The target was an EfeO-type cupredoxin-like domain-containing protein from the Terrabacteria group.

Target sequence, possibly a single domain of the protein: MSPAQRVPLRAAATAGCAVLVLASCTNTQASINRRPQGGTATASAVDGLQQIIVKTGDTYRFDPATIIVHPGRVRVVLINTGKGAPHNWTLRGDAIGLGTPLASSGQTKTATFDAPAPGHYTVVCTIHEKQGQTGQLVVLKN

Starting nanobody, numbered sequentially along the chain: QVQLQESGGGLVQPGGSLRLSCAASGTFHSEGQLGWYRQAPGKERELVASIYGDGSTDYAESVEGRFTISRDNVKNTLYLQMNSLKPEDTAMYYCRDFFSRSWGQGTQVTVSS

Computed backbone of the complex, before any changes:
């Protein structure tokens, strides 16, 4: 007897919790996926090095995503401006392991190296590649 | 161009210890990453440990807790302390200066039961 007991409790509690959880996860993932992957920077000379500042954070993106360098010494300065996950900046490939350490929220970490041979090199965050945290290092010929 | 020379390899029983050294012909860049790789017969070369300019370290899961990477900036030398050695650690070990992209010639570590 009591159609009224079946409807109110089930609808209100389930809908509220599910909507908040799904909307939060969906909006966060959709925001990350929709943010522009882009931005290109050429290094500035600092202390005899080609220096590039790369910002990252809770969007799981590198800003800039593409870094252009000439042959010679390079310093990548990774700044995690987010409040959540750590991130790093790492060249992918058979020369694995070149990159920054993980930078926690608010930290700055560096990678300092001689540029590899001219070409295009994929950059990843080693723990967030599947979330789309990728970029490029472009080494010019000259 | 930095030239690197590894030493300290050898034959050791399981559970033993070795300390590898890597001497450089020039000065390691203070901000540069250094690392140890290994290559077992028929396998790809793998990164074992890294030390960064800020002193932080990173290890392959297979060696974490057993191996310790360190550097001595006065002697310009990179070290790998290897404890609790296992037969699976048998490989040629190479040091690398990521700043200059230089490799050493390698030192053989053999763990024989």
């Amino acid at each position: 007897m009591s159609p009224a007991q079946r409807v109110p409790l089930r609808a209100a509690a389930t809908a509220g919790c599910a909507v908040l959880v799904l909307a939060s996860c969906t909006n966060t993932q959709a925001s990350i996926n929709r943010r522009p992957q882009g931005g290109t920077a050429t290094a500035s000379a600092v202390d005899g090095l080609q220096q590039i500042i790369v910002k990252t954070g809770d969007t799981y993106r590198f800003d800039p995503a593409t870094i252009i360098v000439h042959p010679g010494r390079v310093r990548v300065v990774l700044i995690n401006t987010g409040k959540g996950a750590p991130h790093n900046w790492t060249l992918r490939g058979d020369a694995i392991g070149l990159g920054t350490p993980l930078a926690s929220s608010g930290q700055t970490k560096t990678a300092t190296f001689d540029a590899p041979a001219p070409g295009h090199y994929t950059v990843v965050c080693t723990i967030h590649e599947k979330q789309g945290q990728t970029g490029q290092l472009v080494v010019l010929k000259n | 161009q930095v030239q690197l020379q590894e030493s300290g390899g050898g034959l050791v029983q399981p559970g033993g210890s070795l300390r590898l050294s890597c001497a450089a012909s020039g000065t390691f860049h203070s901000e540069g990453q250094l690392g140890w790789y290994r290559q077992a017969p028929g396998k790809e070369r793998e990164l074992v440990a890294s030390i960064y300019g800020d002193g932080s370290t990173d290890y392959a899961e297979s060696v974490e807790g057993r191996f310790t990477i360190s550097r001595d900036n006065v002697k310009n030398t990179l070290y790998l302390q290897m404890n609790s050695l296992k037969p699976e650690d048998t490989a040629m070990y190479y040091c690398r200066d990521f700043f200059s992209r230089s490799w050493g010639q390698g030192t053989q570590v053999t763990v024989s039961s």

All structures and binding effects described here are computed estimates that only experiments could confirm.

## Step 1: Ser56Leu

Ser56Leu, in the binder's CDR2, was predicted to be strongly deleterious. The serine had only grazed target Pro101, and the leucine variant could not be placed on the target with confidence. So slight a contact did little to explain the loss, although a bulky hydrophobic side chain may have been hard to accommodate here. The starting design remained the parent.

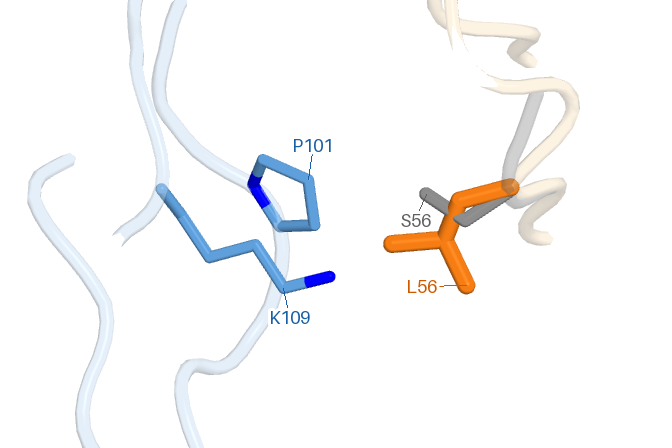
Ser56Leu overlaid on the parent's pose near target Pro101 and Lys109, with the old side chain in gray, the new one in orange and target residues in blue. These views use one predicted model apiece and draw its polar contacts as dashes; the description keeps to bonds found in a majority of the models.

## Step 2: Tyr52Ile

With Tyr52Ile, also in CDR2, predicted affinity was much lower. The tyrosine had rested against Thr100 and Pro101 in a target loop, whereas the variant had no reliable binding mode. Aromatic rings stack well against proline, and a branched isoleucine probably could not supply the same flat surface. The mutation was discarded.

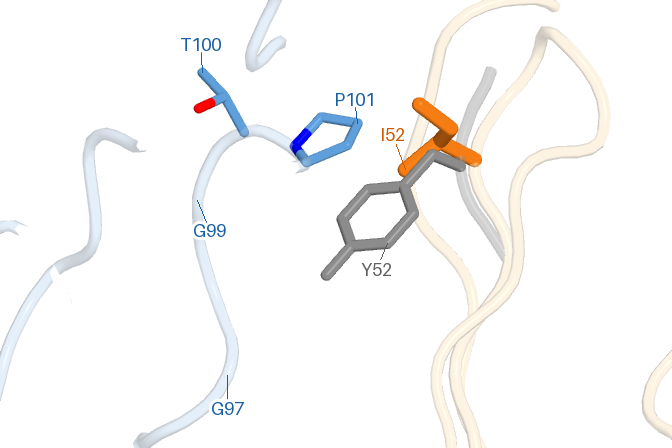
Tyr52Ile overlaid on the parent's pose, with target Gly97, Gly99, Thr100 and Pro101.

## Step 3: Ser100Lys

The CDR3 mutation Ser100Lys underperformed in silico. The binder's serine had made marginal contact with target Asp114. A lysine might in principle have paired with that carboxylate, but no dependable model of the complex emerged. Repulsion from target Arg73 was one possible cause, and the serine was retained.

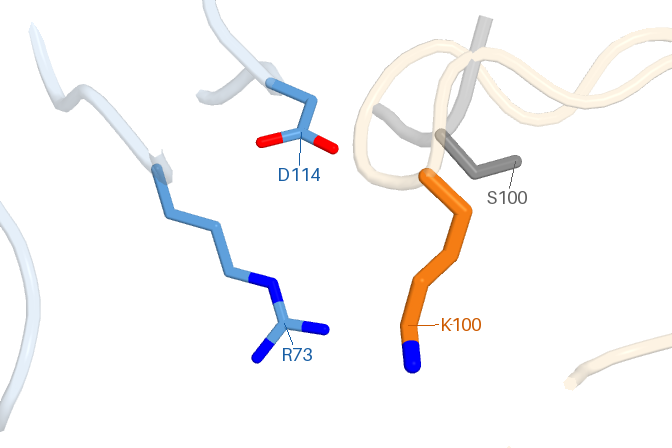
Ser100Lys, shown with target Arg73 and Asp114.

## Step 4: Tyr52Asn

Tyr52Asn was predicted to diminish binding sharply. It removed the CDR2 ring that had covered target Thr100 and Pro101, and the variant's position on the target became uncertain. Since both a small polar residue and a hydrophobic one had fared poorly, the size and shape of tyrosine seemed to matter more than polarity. The parent was unchanged.

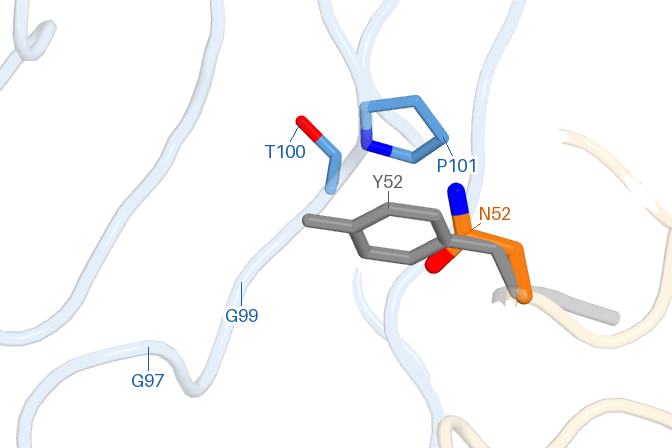
Tyr52Asn superimposed on the parent's pose, beside target Gly97, Gly99, Thr100 and Pro101.

## Step 5: Phe98Trp

Predicted affinity was lower with Phe98Trp in CDR3. The binder's phenylalanine had lain against Gly97 and Leu98 of the target loop, while the tryptophan variant gave no trustworthy arrangement. The larger indole may have crowded the loop, and the mutation was not adopted.

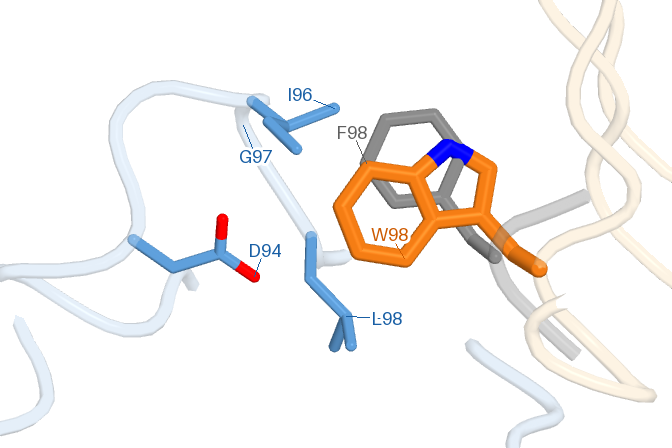
Phe98Trp, shown with target Asp94, Ile96, Gly97 and Leu98.

## Step 6: Arg96Pro

Arg96Pro, at the base of CDR3, underperformed by a wide margin in silico. The arginine had merely brushed target Ala95, yet the variant lacked a well-defined binding mode. Proline restricts the backbone and has no amide hydrogen to donate, so it may have distorted the nanobody's own CDR3. The arginine stayed.

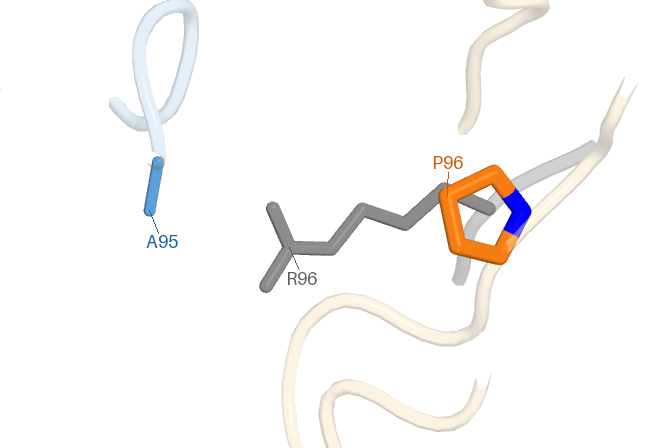
Arg96Pro overlaid on the parent's pose, next to target Ala95.

## Step 7: Asp54Leu

Asp54Leu in CDR2 was predicted to be highly deleterious. The aspartate had formed a salt bridge with Lys109 on a target strand, and without it the complex could not be modelled with confidence. Leucine offered the lysine neither a countercharge nor a hydrogen bond acceptor, which probably accounted for the loss. The starting design was still the parent.

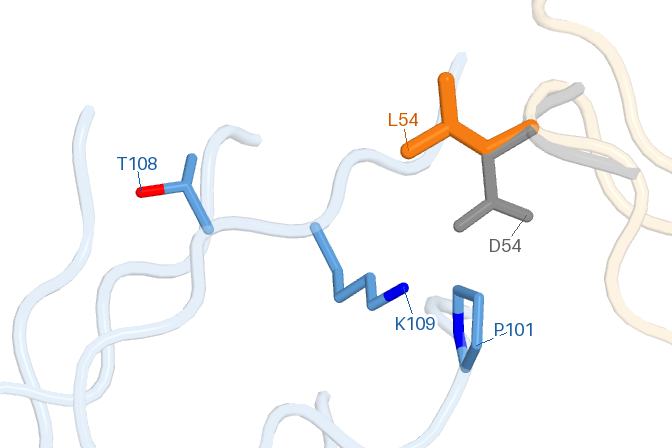
Asp54Leu laid onto the parent's pose, with target Pro101, Thr108 and Lys109.

## Step 8: Phe98Leu

Phe98Leu in CDR3 was predicted to boost binding greatly. Where the phenylalanine had touched target Gly97 and Leu98, the new leucine contacted only target Leu98. Elsewhere in CDR3, binder Arg101 gained packing against target Asp114.

A smaller aliphatic side chain may have preserved the hydrophobic contact while letting CDR3 settle more comfortably, consistent with the poorer result for tryptophan. This variant became the parent.

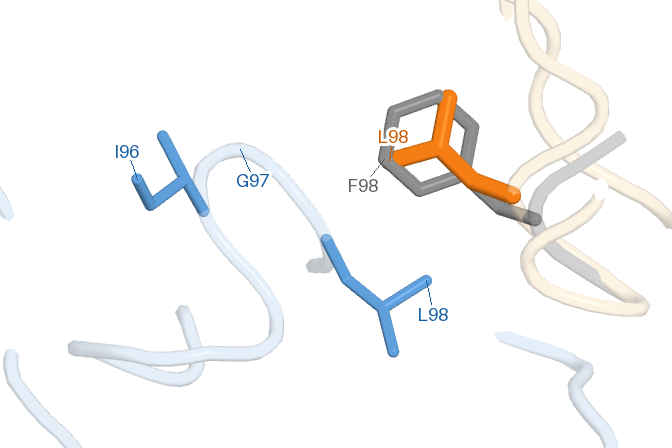
Phe98Leu, shown with target Ile96, Gly97 and Leu98.

## Step 9: Leu98His

Leu98His in the binder gave far lower predicted affinity than the new parent. The histidine still met target Leu98, but two neighboring CDR3 contacts disappeared: Phe99 no longer packed against target Asp114, and Arg101 lost a hydrogen bond to the backbone of that residue. A polar imidazole was probably a poor partner for the target's leucine and may have shifted CDR3. Binder Leu98 was kept.

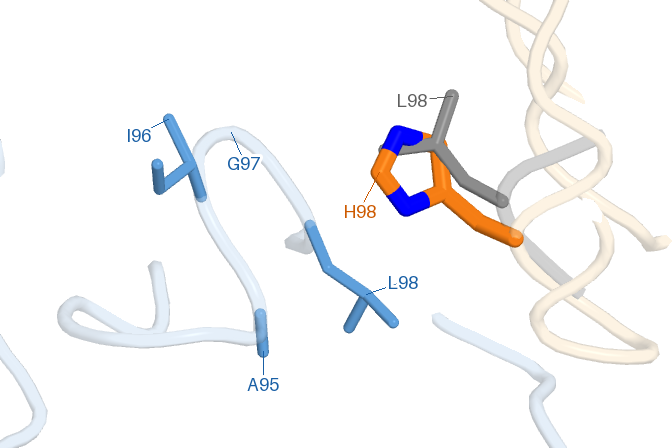
Leu98His, shown with target Ala95, Ile96, Gly97 and Leu98.

## Step 10: Phe99Trp

Phe99Trp in CDR3 was predicted to diminish binding severely. The phenylalanine had nestled against target strand residues Arg73, Thr112, Phe113 and Asp114, and its main chain had hydrogen-bonded to that of Asp114. With tryptophan, no convincing complex was obtained. The fused rings may have been too wide to fit while maintaining the backbone pairing, and the mutation was dropped.

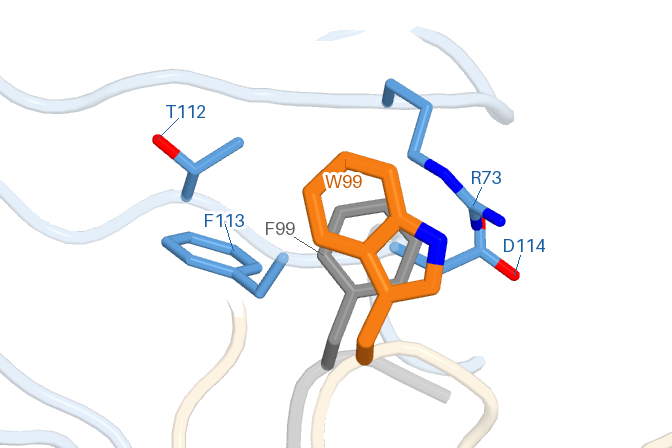
Phe99Trp among target Arg73, Thr112, Phe113 and Asp114.

## Step 11: Phe99Tyr

Phe99Tyr was predicted to be neutral. The tyrosine preserved the packing against target Arg73, Thr112 and Phe113, along with the main-chain hydrogen bond to Asp114. It added a hydrogen bond to Arg73 but gave up packing against Asp114.

The site appeared to accept a six-membered ring with or without a hydroxyl, and the new bond may only have repaid the cost of removing that group from water. The parent kept Phe99.

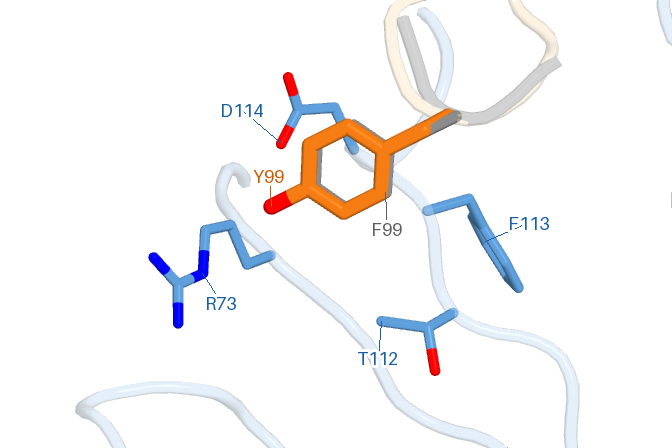
Phe99Tyr among target Arg73, Thr112, Phe113 and Asp114.

## Step 12: Glu31Ile

Glu31Ile, in CDR1, fell far short of the parent in silico. The glutamate had formed a salt bridge with target Arg75 and had both hydrogen-bonded to and packed against target Thr112. The variant could not be positioned reliably, probably because isoleucine could make neither polar interaction. It was not carried forward.

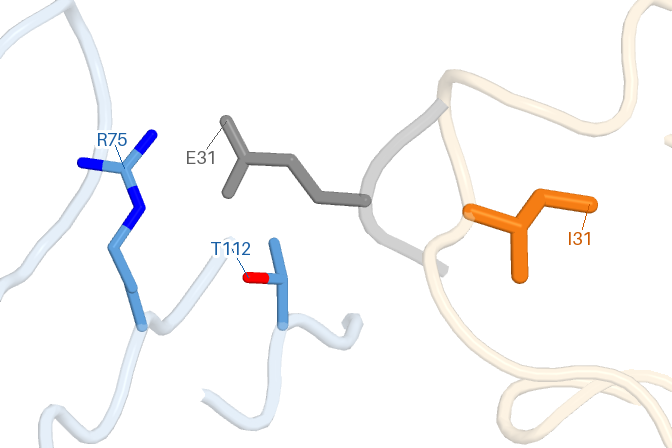
Glu31Ile overlaid on the parent's pose, with target Arg75 and Thr112.

## Step 13: Arg101Gln

Arg101Gln in CDR3 outperformed the parent in silico. The arginine had hydrogen-bonded to the backbone of target Asp114 and Ala115 and packed against Asp114 and Pro116. Glutamine retained only the bond to Asp114 and the packing against Pro116, and binder Phe99 also lost its packing against Asp114.

These sparser contacts did not explain the gain. Possibly the shorter, uncharged side chain cost less to immobilize and desolvate. The variant carrying Phe98Leu + Arg101Gln became the parent.

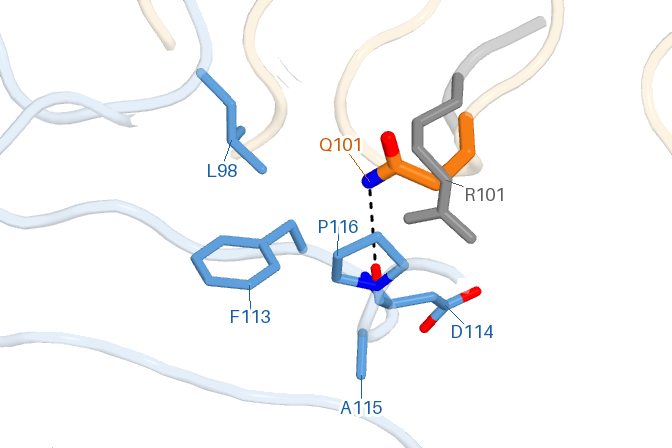
Arg101Gln, shown with target Leu98, Phe113, Asp114, Ala115 and Pro116.

## Step 14: Tyr52Met

For Tyr52Met in CDR2, predicted affinity was much lower. The tyrosine's packing against target Thr100 and Pro101 gave way to an ill-defined complex. Methionine is long and adaptable, but like isoleucine and asparagine it lacks a ring, which supported the inference that this patch suited a flat aromatic face. The tyrosine remained.

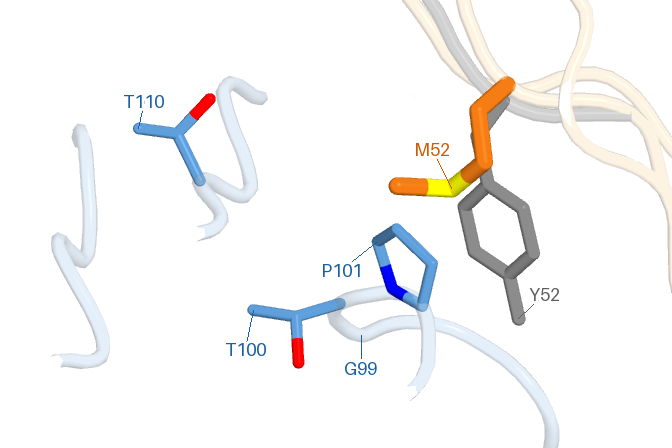
Tyr52Met superimposed on the parent's pose, with target Gly99, Thr100, Pro101 and Thr110.

## Step 15: Glu31Lys

Glu31Lys was predicted to be strongly deleterious. It replaced the CDR1 carboxylate that had engaged target Arg75 and Thr112 with a positive charge, and no binding mode could be assigned with confidence. Repulsion from Arg75 was plausible, but uncharged isoleucine had also fared very poorly, so the missing carboxylate was the likelier common cause. The parent was retained.

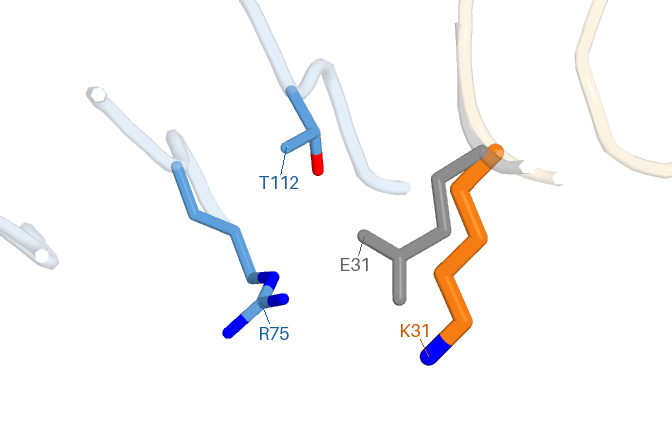
Glu31Lys laid onto the parent's pose, with target Arg75 and Thr112.

## The resulting design

The best design carried Phe98Leu + Arg101Gln. Its predicted affinity was far higher than that of the starting nanobody, and its interface was modelled with confidence.

Final sequence: QVQLQESGGGLVQPGGSLRLSCAASGTFHSEGQLGWYRQAPGKERELVASIYGDGSTDYAESVEGRFTISRDNVKNTLYLQMNSLKPEDTAMYYCRDLFSQSWGQGTQVTVSS

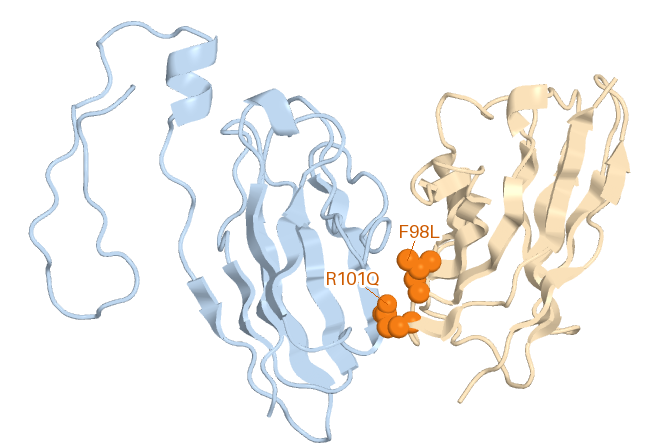
The whole final complex, with the target in pale blue, the binder in pale orange and the side chains changed by Phe98Leu + Arg101Gln as orange spheres.

Along the target's strands, the predictions favored acidic partners for two basic residues: binder Glu31 for Arg75 and binder Asp54 for Lys109. They also favored phenylalanine or tyrosine at binder position 99, lying against target Arg73, Thr112 and Phe113 and paired with the backbone of Asp114. Nearby, glutamine was preferred to arginine at binder position 101, where it met target Asp114 and Pro116.

Along the target loop from Ile96 to Pro101, the predictions favored the ring of binder Tyr52 over Thr100 and Pro101, and a modest aliphatic side chain, leucine, at binder position 98 against target Leu98. Binder Gln33 hydrogen-bonded to the backbone of target Gly97 and Gly99, and framework Tyr37 to that of target Ile96, although neither was tested by mutation.

The binder changes that the predictions disfavored were loss of either acidic residue, nonaromatic replacements for Tyr52, tryptophan at 98 or 99, and histidine at 98. Leucine at 56, proline at 96 and lysine at 100 were also disfavored, even though the original residues made little contact with the target.